The target is an Arm DNA-binding domain-containing protein from Muribaculaceae.

Target sequence: MKKNTFKVLFYLRGNHVNKDGTSAIMIRISIDGEIEQLTSKLYVDPKVWDTKRGRANGRSAKILELNGRLQDIDVSNI

Starting antibody Fv, numbered sequentially along each chain: VH: QVQLLESGAVLARPGTSVKISCKASGFLLIVSVMHWVKQRPGQGLEWIGGNNIRNGKTMYDPKFQGRVTITADTSTSTVFMELSSLRSEDTAVYYCARRLGGLLEYWGQGTLVTVSS VL: DIQMTQSPSSLSASVGDRVTITCKASQDISNRLSWYQQKPEKAPKSLIYYGDLLEDGVPSRFSGSGSGTDYTLTISSLQPEDFATYYCLQGYSTPWTFGGGTKVEIK

This is the structural model for those sequences.
Amino acid sequence: MKKNTFKVLFYLRGNHVNKDGTSAIMIRISIDGEIEQLTSKLYVDPKVWDTKRGRANGRSAKILELNGRLQDIDVSNI
Amino acid sequence: QVQLLESGAVLARPGTSVKISCKASGFLLIVSVMHWVKQRPGQGLEWIGGNNIRNGKTMYDPKFQGRVTITADTSTSTVFMELSSLRSEDTAVYYCARRLGGLLEYWGQGTLVTVSS
Amino acid sequence: DIQMTQSPSSLSASVGDRVTITCKASQDISNRLSWYQQKPEKAPKSLIYYGDLLEDGVPSRFSGSGSGTDYTLTISSLQPEDFATYYCLQGYSTPWTFGGGTKVEIK
């Protein structure tokens, strides 16, 4: 039976920017209508965030490390 | 609030099996990866293995392969670890933990298993 | 398997001292290193993840550094509540492996 839907979305906490100019990256996980939202414990400058990809744009060491950490979370399924 | 509540202490005889439970609250177990860690009295931490609950994939340290089974029941939000063919070096505290990437973020309180003749 | 060599195994220090604990991996673990504090009769508590990121609620006197194979936990000014055993963990490759632990005792 292949009716499972599983999705992971990384997104920024809406309208909340920390004093240092960063936003918390949140995780929305859904499987067959069940939804959990939790923090990734990671932060990003919202100006470099790509909402469609759920990743930061850029090639700096900081950006590559951030996206790598998000990828670790994604493949581990939390 | 995330909580992991483990079952109570166990006294077992050599050669028997034990099954420990870890009840999760405050998060969805079905989307989680749960790990187990052993600590012998006065000793360090030792990773046993884990279970990706969503896809049922398990992983075990080879030192425990064949004697340990990690399972889950999502309807009761509970993870189990069963250890068979118990021996004296299995006397330890066993912790469950929730994985976030490369981190064991939340830990159960531990279950003492005592193996004695 | 990746071996984690943690040193020292124990140390004695006074309140206010700077304490440094190291973990060396047998191969590059790409900052997939976390640090845990454990007090007697208690479960471990996560302190630092990805080598240098502090968990929420962890005092800023704790810091992590390092990359590749060499990682360091530093307590800049030891407080009475910091006397505990500390463990590193590599989460790069299964089986995951802990360092042997460092017991920090009051002098």

All structures and binding effects are computed rather than measured, and may be mistaken.

The first design makes the change VL L53Y in CDR-L2, where the leucine rests against target Arg69. Predicted binding holds about steady. The tyrosine leaves Arg69 and only grazes target Lys41, while hydrogen bonds appear elsewhere to the target backbone at Ser76 and Gly68. These shifts may offset one another, and the starting design remains the running best.

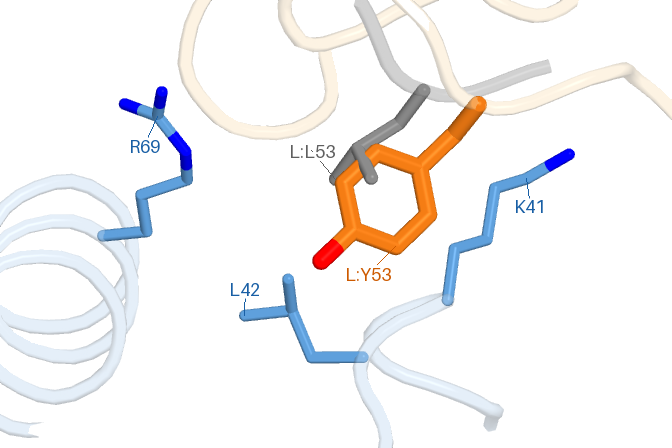
VL L53Y beside target Lys41, Leu42 and Arg69, with the old side chain gray, the new one orange and target residues blue. Here and below, any dashes link polar atoms that lie close in one sampled model; some don't hold up in repeat predictions, and the text doesn't count them.

VH E105F + VL R32Y replaces two charged residues with aromatic ones. VH Glu105 forms a salt bridge with target Lys41, and VL Arg32 forms one with target Asp72. The variant shows a loss in predicted affinity and is set aside. It cannot be placed on the target with confidence. Losing the charge pairs is a likely cause, though the effects of the two changes cannot be separated.

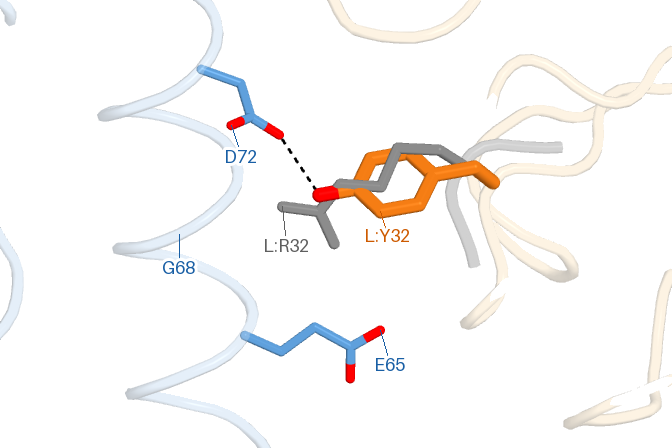
VL R32Y with target Glu65, Gly68 and Asp72.

VL Y49F removes the hydroxyl from a framework tyrosine that lies against target Lys41 and hydrogen-bonds to its backbone. The change is a predicted upgrade to binding and enters the running best. Phenylalanine keeps the contact with Lys41 without the hydrogen bond. The ring appears to be the useful part, and the hydroxyl may cost more to bury than its bond returns.

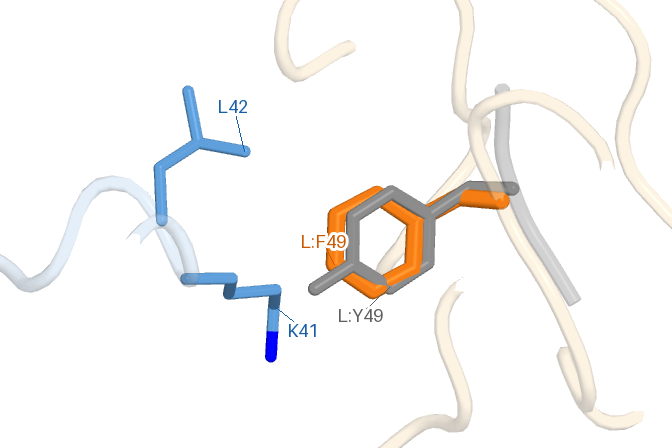
VL Y49F with target Lys41 and Leu42.

VH I30K + R99E alters an isoleucine that contacts target Ile31 and an arginine that only brushes target Ser76. Modelled binding rises, and both changes are carried forward. VH Lys30 retains the Ile31 contact and adds salt bridges to target Asp32 and Glu34, while VH Glu99 makes only marginal contact. VH Val33, His35 and Asn52 now close around target Ile78, although VH Arg54 loses target Ile31 and VH Leu103 loses target Lys41. Lysine plausibly suits a hydrophobic spot bordered by acids, but neither change can be credited alone.

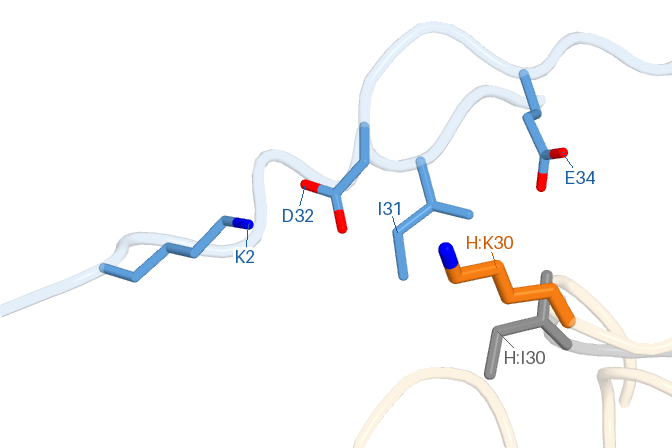
VH I30K with target Lys2, Ile31, Asp32 and Glu34.

VH L28P replaces a CDR-H1 leucine that lies along target Glu34 and Glu36 and makes a backbone hydrogen bond to the latter. The result is a loss in computed affinity, so leucine stays. Proline touches only Glu36, without the hydrogen bond, and VH Lys30 loses its bridge to Glu34. Proline lacks an amide hydrogen and restricts the backbone, which probably spoils the fit along this target strand.

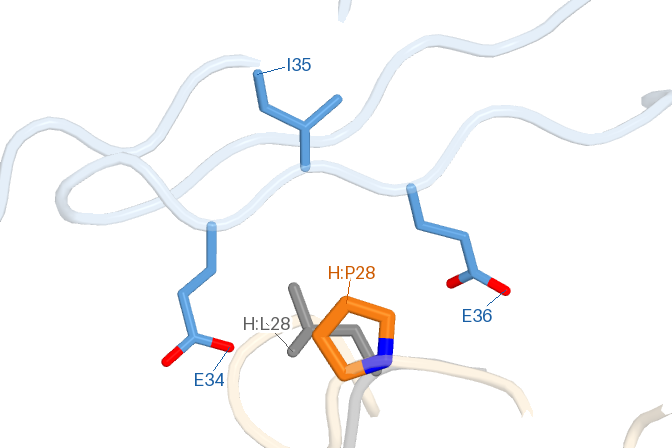
VH L28P with target Glu34, Ile35 and Glu36.

VH V31Y enlarges a residue nestled against target Ile29, Ile31 and Glu36. This amounts to a large downgrade in predicted binding, and valine is retained. No reliable bound arrangement emerges, so the new contacts are unknown. A site that accommodates a small hydrophobic side chain may have no room for a tyrosine ring.

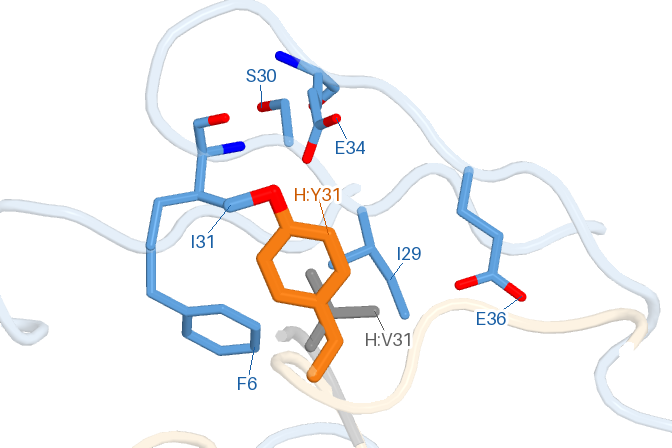
VH V31Y with target Phe6, Ile29, Ile31 and Glu36.

VH G102A adds a methyl group to a CDR-H3 glycine that has no consistent target contact. Predicted binding rises sharply, and the design becomes the running best. The alanine itself only skims target Asp72. Elsewhere, VH Glu99 gains a hydrogen bond to target Ser76, VL Arg32 gains one to the backbone of target Gly68, and VL Thr94 meets target Asn77, while VL Tyr50 loses a backbone hydrogen bond to target Arg69. The effect is probably indirect, with the less flexible alanine steadying the loop in a shape that seats both chains better.

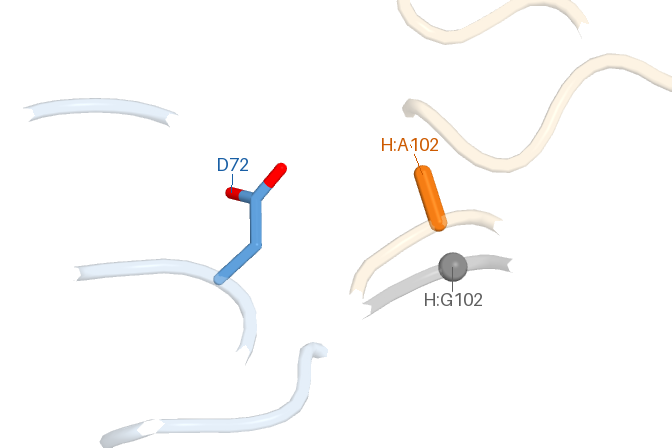
VH G102A with target Asp72.

VH R54G removes a CDR-H2 side chain that leans on target Phe6 and hydrogen-bonds to the backbone of target Ile73 and Asp74. The variant shows a large loss in modelled affinity and is discarded. Glycine makes no lasting contact. Although VH Val31 picks up Phe6, VH Leu28 loses target Ile35, and VH His35 and Trp47 lose target Ile78. The arginine thus seems to anchor a region wider than its own contacts.

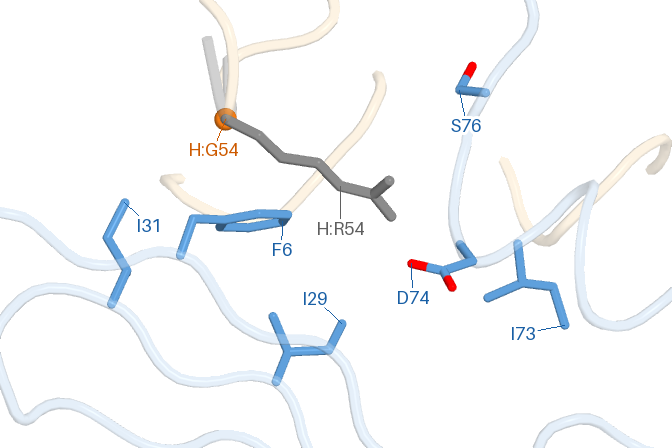
VH R54G with target Phe6, Ile73 and Asp74.

VL N31Q lengthens a CDR-L1 residue that scarcely reaches target Glu65. The change is predicted to be roughly neutral for binding and is not kept. Glutamine forms a hydrogen bond to target Arg69, but at the edge of the interface such a bond may do little more than replace one to water.

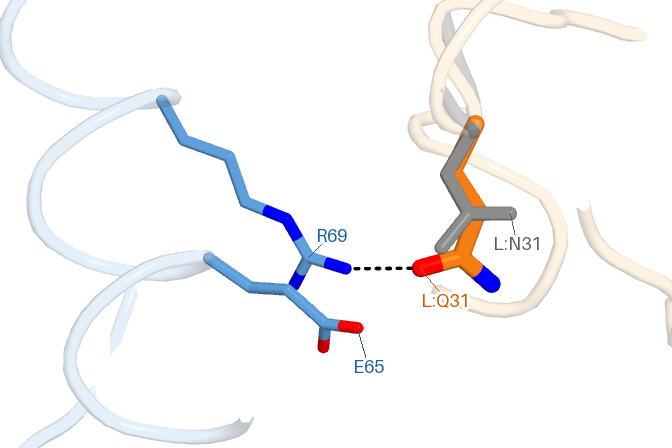
VL N31Q with target Glu65 and Arg69.

VH N52L + R54L makes two CDR-H2 positions hydrophobic. Asn52 contacts target Ile78 and hydrogen-bonds to its backbone, while Arg54 engages target Phe6, Ile73 and Asp74. Computed binding drops steeply, and the running best stands. The leucines still touch Ile78 and Phe6, but the hydrogen bonds from both positions vanish. VH His35 and Trp47 also lose Ile78, and VL Tyr92 loses its backbone bond to target Asn77. Nonpolar contact alone appears insufficient here, though each change's share is unknown.

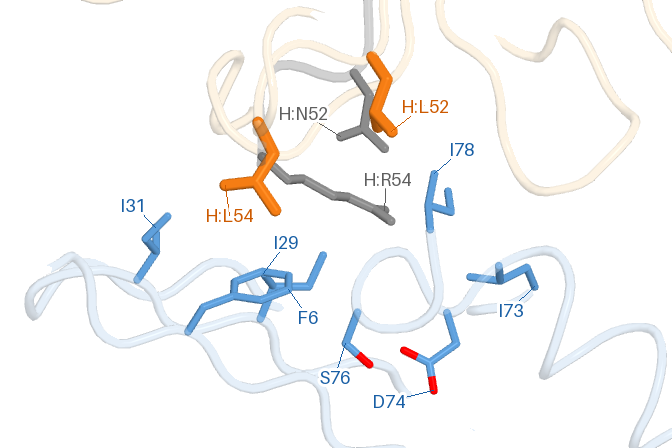
VH N52L + R54L with target Phe6, Ile73, Asp74 and Ile78.

VH L28I + K30L changes the leucine that runs along target Glu34, Ile35 and Glu36 and the lysine that touches target Ile31 and pairs with Glu34. The outcome is a loss in predicted affinity, and neither change is kept. Both new residues preserve the packing, but the backbone hydrogen bond to Glu36 and the salt bridge to Glu34 are gone. Either loss, or both, could account for the decline.

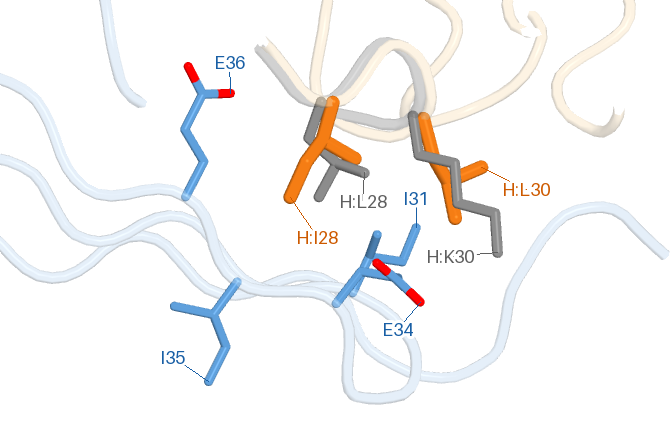
VH L28I + K30L with target Ile31, Glu34, Ile35 and Glu36.

VH R54K puts another basic residue in place of the arginine that spans target Phe6, Ile73 and Asp74. It is a downgrade to modelled binding, so arginine remains. Lysine keeps the Phe6 contact and the bond to the Asp74 backbone, but not the bond to Ile73. Arginine's broad guanidinium group can probably bridge neighboring carbonyls in a way that lysine's single amine does not.

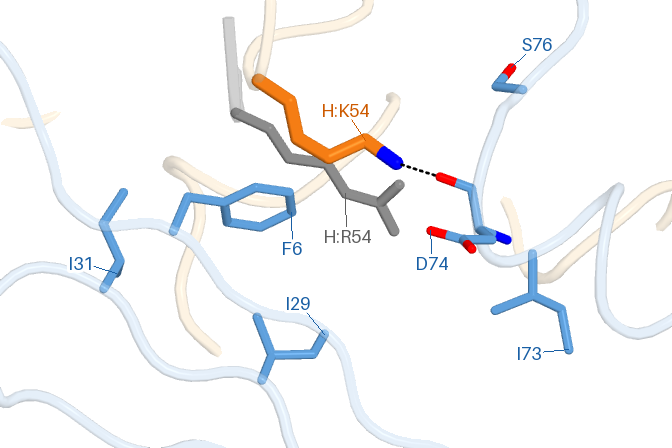
VH R54K with target Phe6, Ile73 and Asp74.

VL Y92F takes the hydroxyl from a CDR-L3 tyrosine whose backbone hydrogen-bonds to target Asn77. Predicted binding stays about level, and the running best is unchanged. The bond persists, although VL Trp96 loses contact with target Ile78. Because position 92 acts through its main chain, the hydroxyl likely matters little.

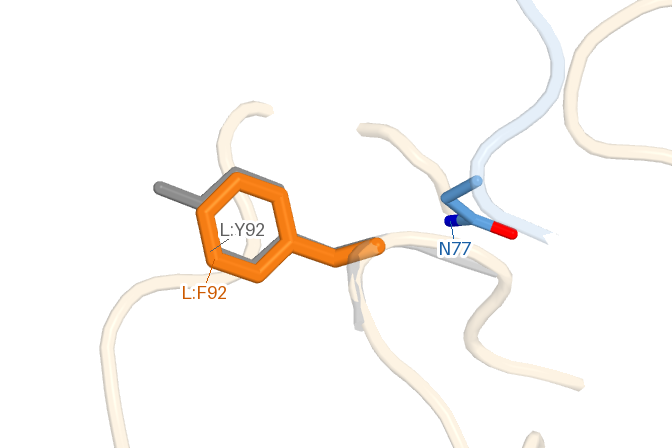
VL Y92F with target Asn77.

VL Y50F makes the same substitution in CDR-L2, where the tyrosine lies against target Arg69 and Asp72 and hydrogen-bonds to Asp72. The variant shows a large loss in computed affinity and is dropped. Phenylalanine keeps the packing and gains a backbone bond to Arg69, which VL Asp52 and Leu53 also engage. However, the bond to Asp72 disappears, as do the links from VL Arg32 to target Gly68 and from VL Thr94 to target Asn77. The hydroxyl's bond to a charged carboxylate appears to be worth more than the contacts gained.

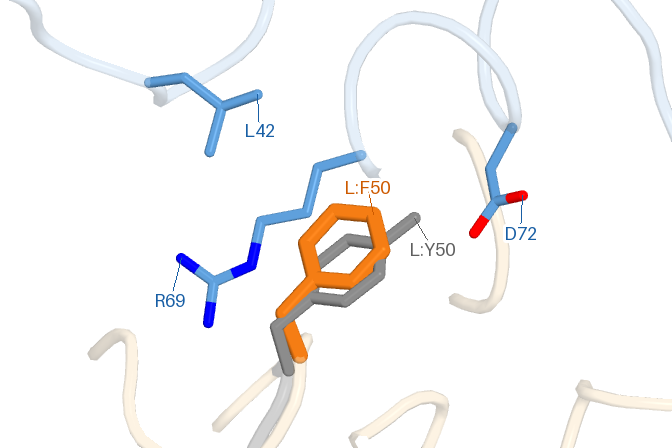
VL Y50F with target Leu42, Arg69 and Asp72.

VL F49D substitutes an acid for the ring that rests on target Lys41. The change is a predicted downgrade to binding, and phenylalanine stays. Aspartate forms no salt bridge or other stable contact, VH Leu100 and Glu105 lose their packing against Lys41, and VL Arg32 loses its bond to target Gly68. This position seems to serve by covering the lysine's hydrocarbon stem, since nearby binder glutamates already pair with its charge.

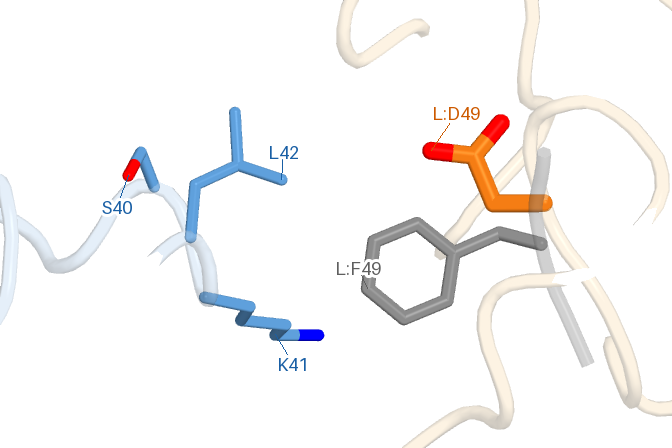
VL F49D with target Ser40, Lys41 and Leu42.

The best design overall carries VH I30K + R99E + G102A and VL Y49F. It is predicted to bind far better than the starting design, and its interface is modelled with confidence.

Final sequence: VH: QVQLLESGAVLARPGTSVKISCKASGFLLKVSVMHWVKQRPGQGLEWIGGNNIRNGKTMYDPKFQGRVTITADTSTSTVFMELSSLRSEDTAVYYCARELGALLEYWGQGTLVTVSS VL: DIQMTQSPSSLSASVGDRVTITCKASQDISNRLSWYQQKPEKAPKSLIFYGDLLEDGVPSRFSGSGSGTDYTLTISSLQPEDFATYYCLQGYSTPWTFGGGTKVEIK

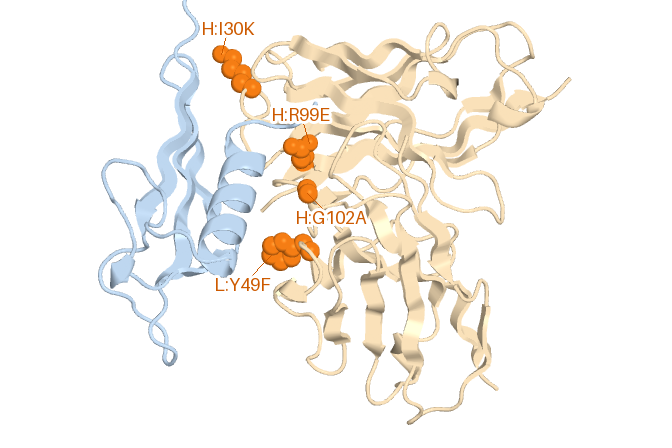
The final complex, with the target pale blue, the binder pale orange and the side chains that differ from the start as orange spheres.

Along the target strands from Ile29 to Glu36, the predictions favor leucine at VH 28 with its backbone hydrogen bond intact, a compact valine at VH 31, and basic residues at VH 30 and 98 facing the acids. Lysine at VH 30 is supported only in combination with other changes. At VH 54 they favor arginine, which both covers target Phe6 and bonds to the backbone of Ile73 and Asp74. Target Lys41 is best met by phenylalanine at VL 49, alongside VH Glu105 and VL Glu55, while target Asp72 pairs with VL Arg32 and the hydroxyl of VL Tyr50. Target Asn77 is held by CDR-L3, and target Ile78 by VH Val33, His35, Trp47, Asn52 and Met59 with VL Trp96. Alanine is strongly preferred to glycine at VH 102 despite making little contact.

The predictions argue against proline at VH 28, a bulky ring at VH 31, a short acid at VL 49 and even a conservative replacement of VH Arg54. They also disfavor trading the side chains that bond to the target's charged groups for purely hydrophobic ones.